Scientist: The target is the respiratory nitrate reductase delta chain from Actinomycetes.

Target sequence: MTRPVIWQAAAHLLAYPDERFWRRLPLIRQAAEPHFTAFLALVADLGQGELAGHYVDTFDLQRRCCLYLTYYTDGDTRRRGESLAALKQRYRAAGWELMDDELPDFLPVMLEFAACDPSGAALLQEHRAGLELLLAALTERDSPYRHVIGTVCAALPPLSAADRATAARLAAGGPPAESVGGYR

Starting binder: MPMSPEAREARRTFERGIDLIIERYLEAGGDLEDLAAIVAFLLLLYAHAEPGEPVFTYPRPKR

Modelled complex:
């Protein structure tokens, strides 16, 4: 089928759009068709500088557009450290070693794991509330990246009542905060 | 041309690697159609990579 290709393609599309990103884009279109068609169409009209500027403005500067998925549920609390450790152990148990320069809850990391390990879809679904909050934030900004996250969500099981309730609660109250509040 | 000892060892290493990948993927609950699709995509990326360019950027398989 195609879900692992969707995960791997999404991981590449969510990387900083440097020269390697643009060189890979035709290969991603070829391998993942018809997925990501809306994203690919929108970015074809942009220059490298425009997309790179948008990437930074969105994922580095907007709290609600966070690519580190445990942030949505755990915030900057001590619980997040436990969640990050559990994720790292999940990768090790599957025979993978995380490179030292990235956190295990970085969505491209999770997607790249899911591309190569069949348990990865379940891992993504466990973080479904964060994915839905990210999708909503990207949609509000009219970001092309809404189509990448939307495609990932569409390839996962239907949104459960529990995950919908979690996403609604977190949208209203924000992530747990150490003192000054969440992403709202 | 007859296969050299080096070529025979390389073939055995290749065959063992393929068998291991298939075995582990199936044991984890995957299927061969999905495995074939992701391997084909990864090979496409490797074939177009520049020297030293990683295909797996973040997690990497243990030896």
């Amino acid at each position: 089928m195609t879900r692992p290709v969707i995960w791997q393609a999404a991981a590449h599309l969510l990387a900083y759009p440097d020269e390697r990103f643009w060189r890979r884009l035709p290969l991603i279109r070829q391998a993942a068709e018809p997925h990501f068609t809306a994203f690919l169409a929108l970015v074809a009209d942009l220059g490298q500088g425009e997309l790179a500027g948008h990437y930074v403005d969105t994922f580095d500067l907007q709290r609600r557009c966070c690519l580190y998925l445990t942030y949505y549920t755990d915030g900057d609390t001590r619980r997040r450290g436990e969640s990050l450790a559990a994720l790292k152990q999940r990768y090790r148990a599957a025979g993978w070693e995380l490179m030292d320069d990235e956190l295990p809850d970085f969505l491209p990391v999770m997607l790249e794991f899911a591309a190569c390990d069949p348990s990865g879809a379940a891992l993504l679904q466990e973080h479904r509330a964060g994915l839905e909050l990210l999708l909503a934030a990207l949609t509000e900004r009219d970001s092309p990246y809404r189509h990448v996250i939307g495609t990932v969500c569409a390839a996962l099981p239907p949104l459960s009542a529990a995950d919908r309730a979690t996403a609604a609660r977190l949208a209203a109250g924000g992530p747990p905060a150490e003192s000054v509040g969440g992403y709202r | 041309m007859p296969m050299s000892p080096e070529a025979r060892e390389a073939r055995r290493t290749f065959e063992r690697g393929i068998d291991l990948i298939i075995e582990r993927y199936l044991e984890a609950g995957g299927d061969l159609e999905d495995l074939a699709a992701i391997v084909a995509f990864l090979l496409l990326l490797y074939a177009h990579a520049e020297p030293g360019e990683p295909v797996f950027t973040y997690p990497r398989p243990k030896r």

All the structures and binding effects we discuss are computed predictions, not measurements.

What is the verdict on the first candidate, Leu42→Gly in the binder's second helix with Pro59→Asp in its strand?

Colleague: Strongly detrimental, by prediction. Gly42 gives up leucine's contact with target Gln8, and glycine tends to loosen helices. Pro59 rested against the target's Trp96, Glu112 and Phe113, whereas Asp59 keeps only Trp96 and brings negative charge near Glu112. Either mutation could be responsible.

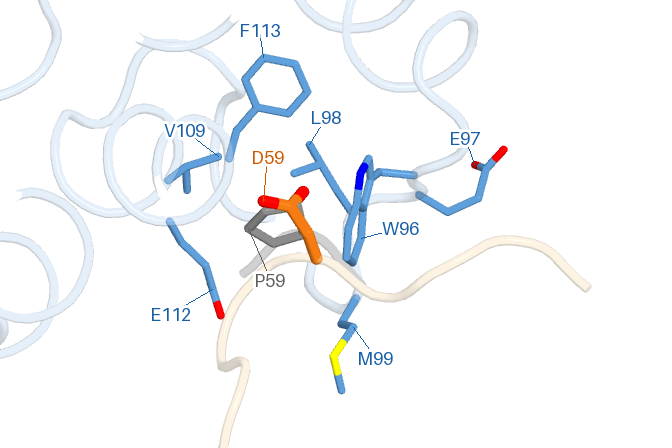
Pro59→Asp near target Trp96, Glu112 and Phe113, with the old side chain gray, the new one orange and target residues blue. The close-ups each come from a single predicted structure, whose polar contacts are dashed; some don't hold up in repeat predictions, and the text doesn't count them.

Scientist: How would you classify Glu53→Ala, in the loop after the second helix?

Colleague: As sharply affinity-reducing in the prediction. Glu53 lies against target Arg20 and forms salt bridges with target Arg23 and Arg24. Alanine cannot pair with these arginines, and the binder no longer has a reliable placement, suggesting that the acid is an anchor.

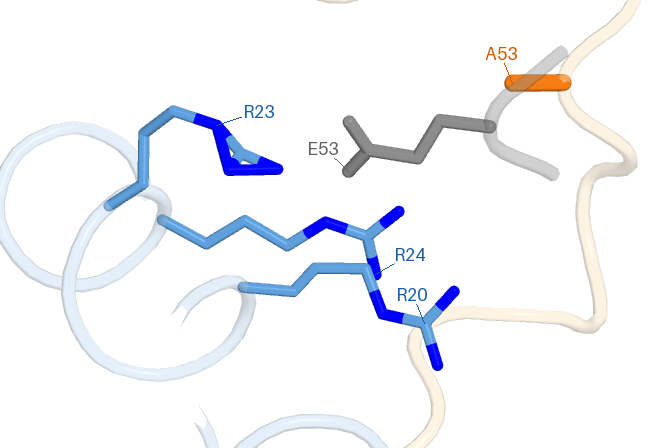
Glu53→Ala overlaid on the earlier pose, with target Arg20, Arg23 and Arg24.

Scientist: With loop mutation Thr57→Asp and strand mutation Pro59→Ile, does the binder hold on as well as before?

Colleague: Yes, and it is predicted to hold better, so this candidate becomes the reference. Asp57 keeps threonine's backbone hydrogen bond to target Glu112 and adds salt bridges to target Arg20 and Arg24, which may outweigh sitting near Glu112's like charge. Ile59 still touches target Trp96 and, having the backbone NH that proline lacks, donates a hydrogen bond to Glu112. Both look useful, but their shares can't be separated.

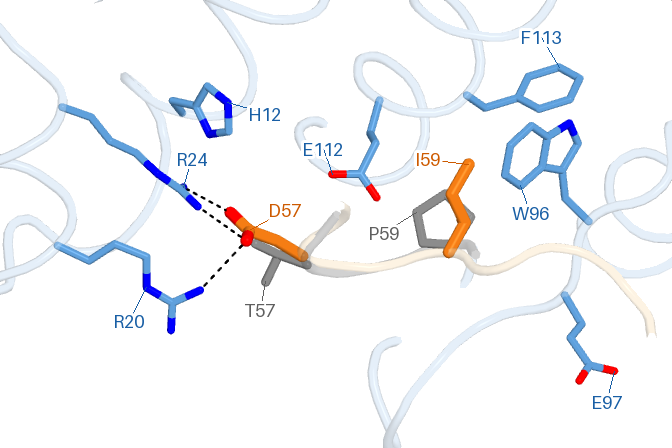
Thr57→Asp and Pro59→Ile with target Arg20, Arg24, Trp96 and Glu112.

Scientist: How would binding shift with Leu20→His, in the first helix?

Colleague: It would probably not shift. In these models neither side chain makes lasting contact with the target. The reference keeps leucine.

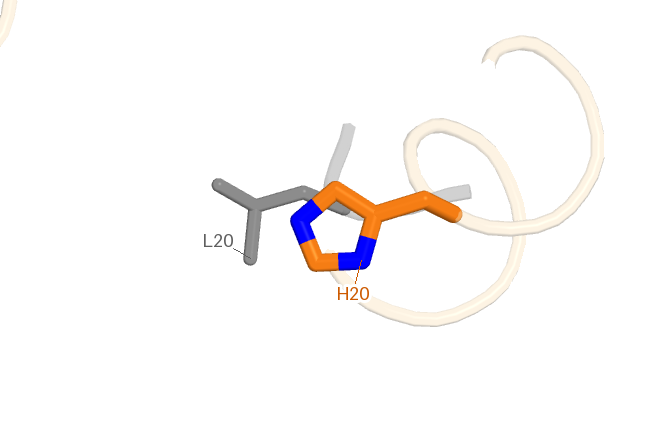
Leu20→His, with no target residue close enough to draw.

Scientist: Would you expect Asp34→Glu with Leu45→Arg, both in the second helix, to help engagement?

Colleague: No, they should hinder it badly. Asp34 sat against target Pro4, while Glu34 only grazes target Met1. Leu45 nestled against the target's His12, Arg24 and Leu27, but Arg45 merely brushes Gln8, Ala115 and Cys116. The binder shifts, and its first helix leaves target Pro118. A positive charge plausibly suits leucine's site poorly, though Glu34 may contribute.

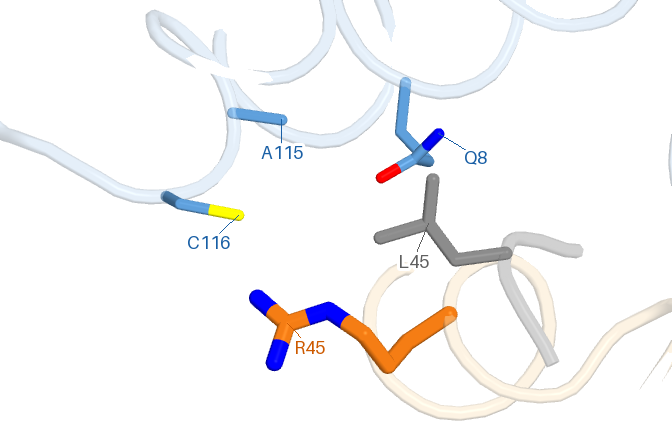
Leu45→Arg with target Gln8, Ala115 and Cys116, the old binder overlaid on the new pose.

Scientist: Your verdict on Ile59→Phe, in the strand?

Colleague: Neutral, as predicted. The ring keeps isoleucine's contacts and reaches further, to the target's Tyr91, Leu98, Val109 and Phe113, while binder Arg60 loses its salt bridge to target Glu97. This greasy patch seems to have spare room, but filling it brings no net gain, so Ile59 stays.

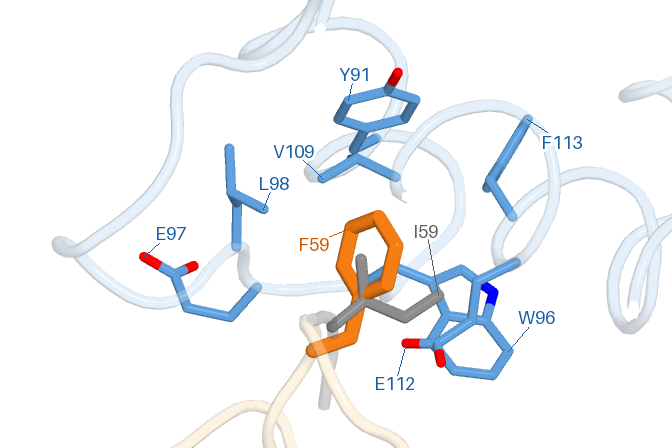
Ile59→Phe among target Tyr91, Trp96, Leu98, Val109 and Phe113.

Scientist: Is Phe41→Met, in the second helix, affinity-enhancing, affinity-reducing or neutral?

Colleague: Computed to be neutral. Phe41 fits among the target's Val5, Gln8, Ala9, Ile28 and Ala31. Methionine reaches all but Ile28, which binder Leu45 picks up. A long, flexible hydrophobic chain apparently substitutes for the ring, though the reference keeps Phe41.

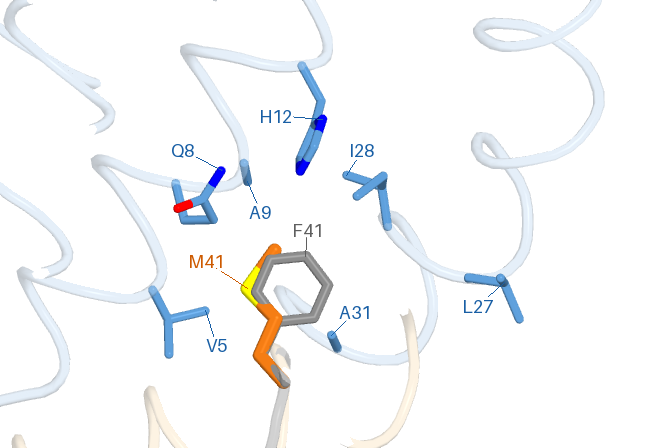
Phe41→Met among target Val5, Gln8, Ala9, Ile28 and Ala31.

Scientist: And with Phe41→Thr, does it hold on as well?

Colleague: No, it is predicted to hold far less well, and no dependable bound arrangement emerges. Threonine is short, polar and less comfortable in a helix, so it probably leaves unfilled the pocket that phenylalanine or methionine occupies.

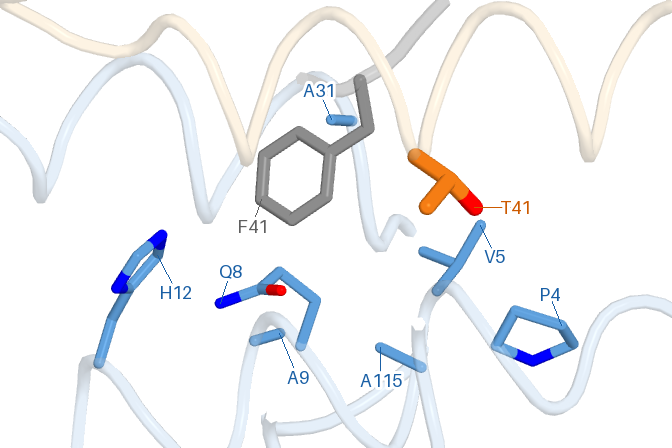
Phe41→Thr near target Val5, Gln8, Ala9 and Ala31.

Scientist: What happens to binding if the strand takes on Ile59→Leu and Arg60→Lys?

Colleague: It would probably stay level. Leu59 extends to the target's Tyr91, Leu98 and Phe113. Lys60 loses arginine's salt bridge to target Glu97 but keeps the backbone-to-backbone hydrogen bond with it, which suggests the salt bridge is dispensable. Neither mutation is carried forward.

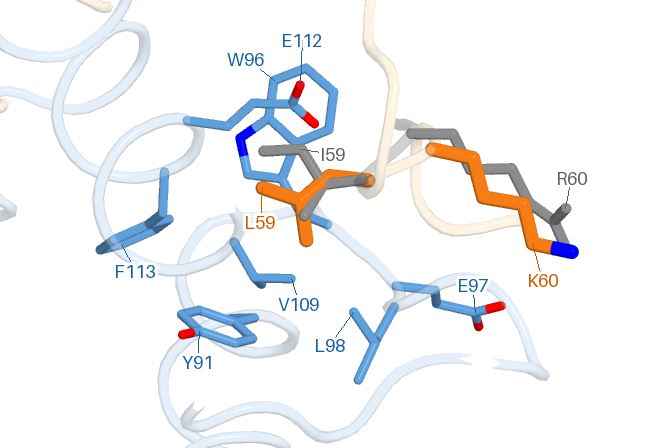
Ile59→Leu and Arg60→Lys with target Tyr91, Trp96, Glu97 and Leu98.

Scientist: Should Ser4→Thr, near the N-terminus, and Tyr58→Phe, just before the strand, help the binder engage?

Colleague: No, predicted engagement seems unaffected, and the reference stands. Position 4 stays off the interface. Like tyrosine, Phe58 lies against the target's Phe106, Pro108, Val109 and Glu112, with backbone hydrogen bonds to Met99 and Glu112. The hydroxyl appears unnecessary on this largely nonpolar surface.

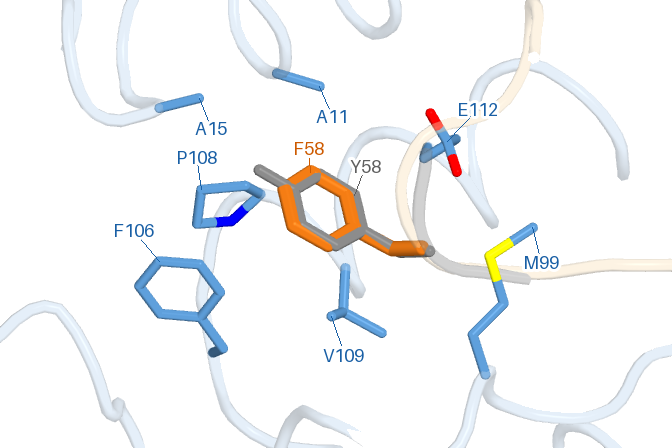
Tyr58→Phe against target Phe106, Pro108, Val109 and Glu112.

Scientist: What is the verdict on Leu45→Gln, in the second helix?

Colleague: Predicted to be severely detrimental. Glutamine hydrogen-bonds to target Gln8 but abandons leucine's packing against the target's His12, Arg24 and Leu27. The binder also loses contact between its Tyr25 and Ala28 and target Pro118. Taken with the arginine candidate, this suggests that position 45 needs a hydrophobic side chain to seat the helices.

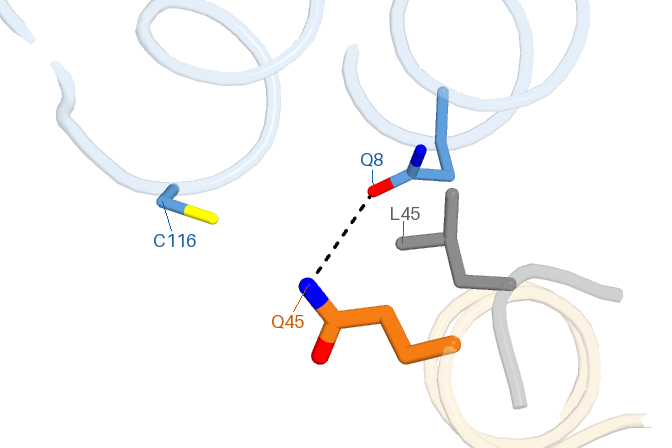
Leu45→Gln with target Gln8 and Cys116, the old binder overlaid on the new pose.

Scientist: How do you classify Ile38→Arg, in the same helix?

Colleague: Strongly affinity-reducing, according to the model. Ile38 sits against the target's Pro4, Gln8 and Ala115. Arginine still touches Pro4 and Ala115, and hydrogen-bonds to Gln8 and the Ala115 backbone, yet the first helix again comes off target Pro118. I infer that a long, charged chain crowds a spot suited to a compact hydrophobic one.

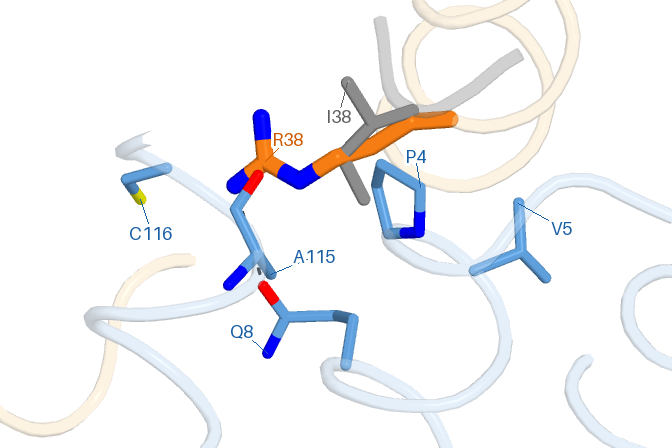
Ile38→Arg near target Pro4, Gln8, Ala115 and Cys116.

Scientist: Does a candidate with loop mutations Glu53→Gln and Tyr58→Leu keep its grip?

Colleague: No, its predicted grip is much weaker. Uncharged Gln53 loses the salt bridges to target Arg23 and Arg24 and makes only glancing contact. Leu58 retains tyrosine's partners. Given the alanine result at 53, the missing charge is the likelier cause, although losing the ring at 58 may also cost something.

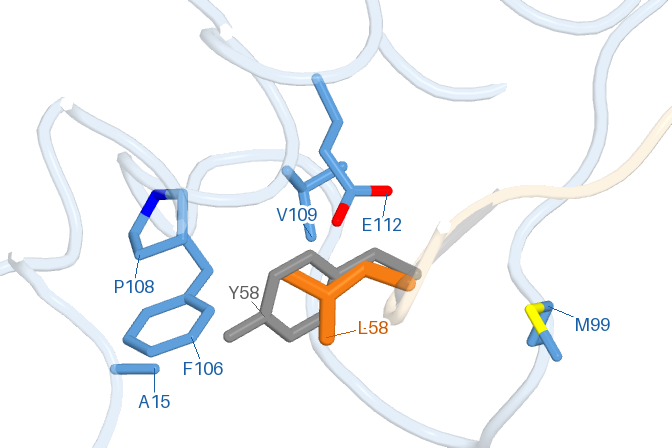
Tyr58→Leu against target Phe106, Pro108, Val109 and Glu112.

Scientist: How would binding respond to Phe41→Trp in the second helix with Phe56→Ile in the loop?

Colleague: It would probably change little, so neither is kept. Trp41 occupies much the same pocket, trading target Ala9 for Leu27 and hydrogen-bonding to Gln8, while neighboring binder residues 38, 42 and 45 lose some packing. Ile56 gives up phenylalanine's contact with target Trp96 and scarcely reaches Glu112 and Cys116. Both may be tolerated, or a gain may hide a loss.

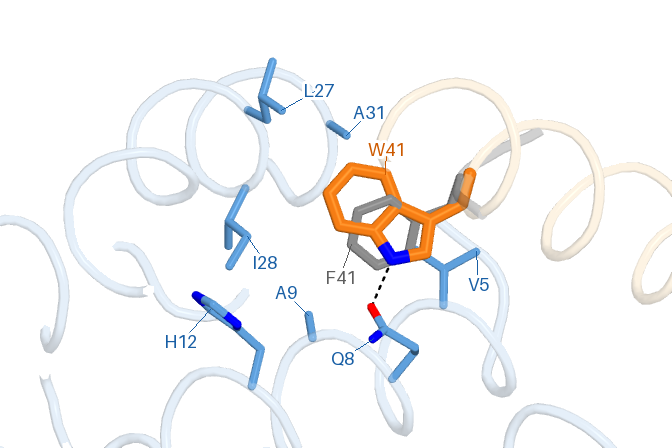
Phe41→Trp among target Val5, Gln8, Leu27, Ile28 and Ala31.

Scientist: Would you expect help from His48→Arg, late in the second helix, with Ile59→Asp in the strand?

Colleague: No, they should greatly hinder engagement, and the binder's position becomes uncertain. His48 touched target Leu27 and made a backbone hydrogen bond with target Arg23, so arginine there could meet repulsion. Asp59 would put charge on the greasy patch by target Trp96, close to acidic Glu112. That echoes the first candidate, but neither case isolates the aspartate.

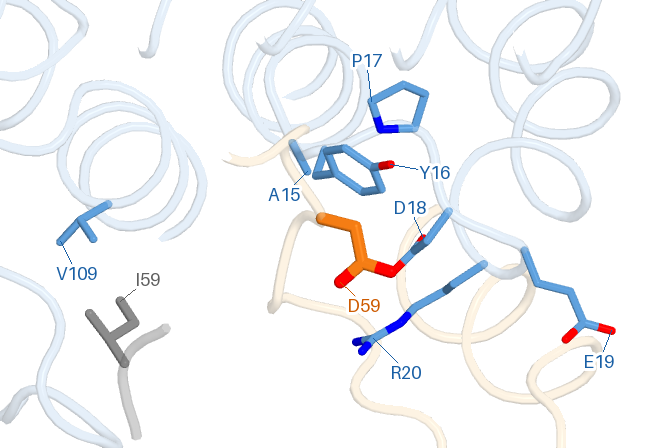
Ile59→Asp overlaid on the earlier pose, with target Tyr16, Asp18, Glu19 and Arg20.

Scientist: And the verdict on Tyr58→Trp, in the loop?

Colleague: Neutral in the prediction. Tryptophan preserves tyrosine's packing and backbone hydrogen bonds and also touches target Glu102. The site seems to accept different aromatic rings without rewarding size, so Tyr58 remains.

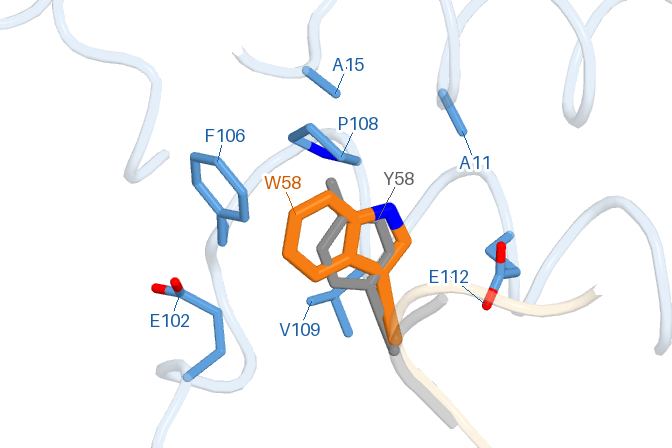
Tyr58→Trp with target Glu102, Phe106, Pro108 and Val109.

Scientist: How would you classify Met1→Pro, at the N-terminus?

Colleague: As strongly affinity-enhancing by prediction, making it the new reference. Neither residue has steady contact with the target. Elsewhere, binder Leu20 now meets target Gly95 and Trp96, and binder Ile21 also meets Trp96, while binder His48 loses its bond to target Arg23 and binder Phe56 leaves target Glu112. Closer seating of the first helix may help, but the contacts don't explain how proline causes it.

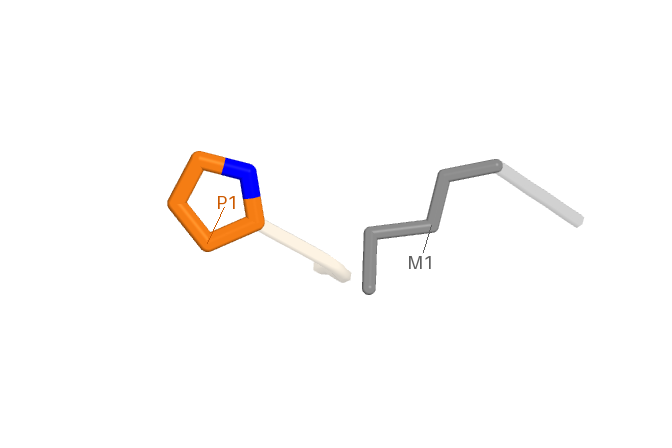
Met1→Pro, with the old binder overlaid on the new pose and no target residue close enough to draw.

Scientist: Which design is best overall?

Colleague: That one, carrying Met1→Pro, Thr57→Asp and Pro59→Ile. It is predicted to bind far better than the start, with a confidently modelled interface.

Final binder: PPMSPEAREARRTFERGIDLIIERYLEAGGDLEDLAAIVAFLLLLYAHAEPGEPVFDYIRPKR

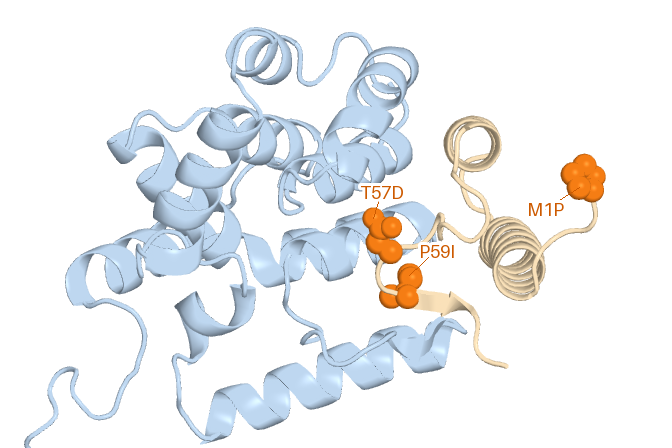
The final complex, with the target pale blue, the binder pale orange and side chains that differ from the start as orange spheres.

Scientist: So what does this target want from a binder?

Colleague: On the second helix, the predictions favor hydrophobic side chains: isoleucine at 38, a large one such as phenylalanine or methionine at 41, and leucine at 45. They also favor a first helix resting on target Trp96 and Pro118. In the loop, they favor glutamate at 53, and probably aspartate at 57, facing the target's Arg20, Arg23 and Arg24. Any of tyrosine, phenylalanine or tryptophan suits 58, and isoleucine, leucine or phenylalanine suits 59, in a stretch whose backbone pairs with target Gly95, Glu97 and Met99.

They argue against removing the charge at 53, putting a small polar residue at 41, or trading packing at 38 or 45 for hydrogen bonds. Glycine at 42, arginine at 48 and aspartate at 59 are also suspect, though each appears only alongside another mutation.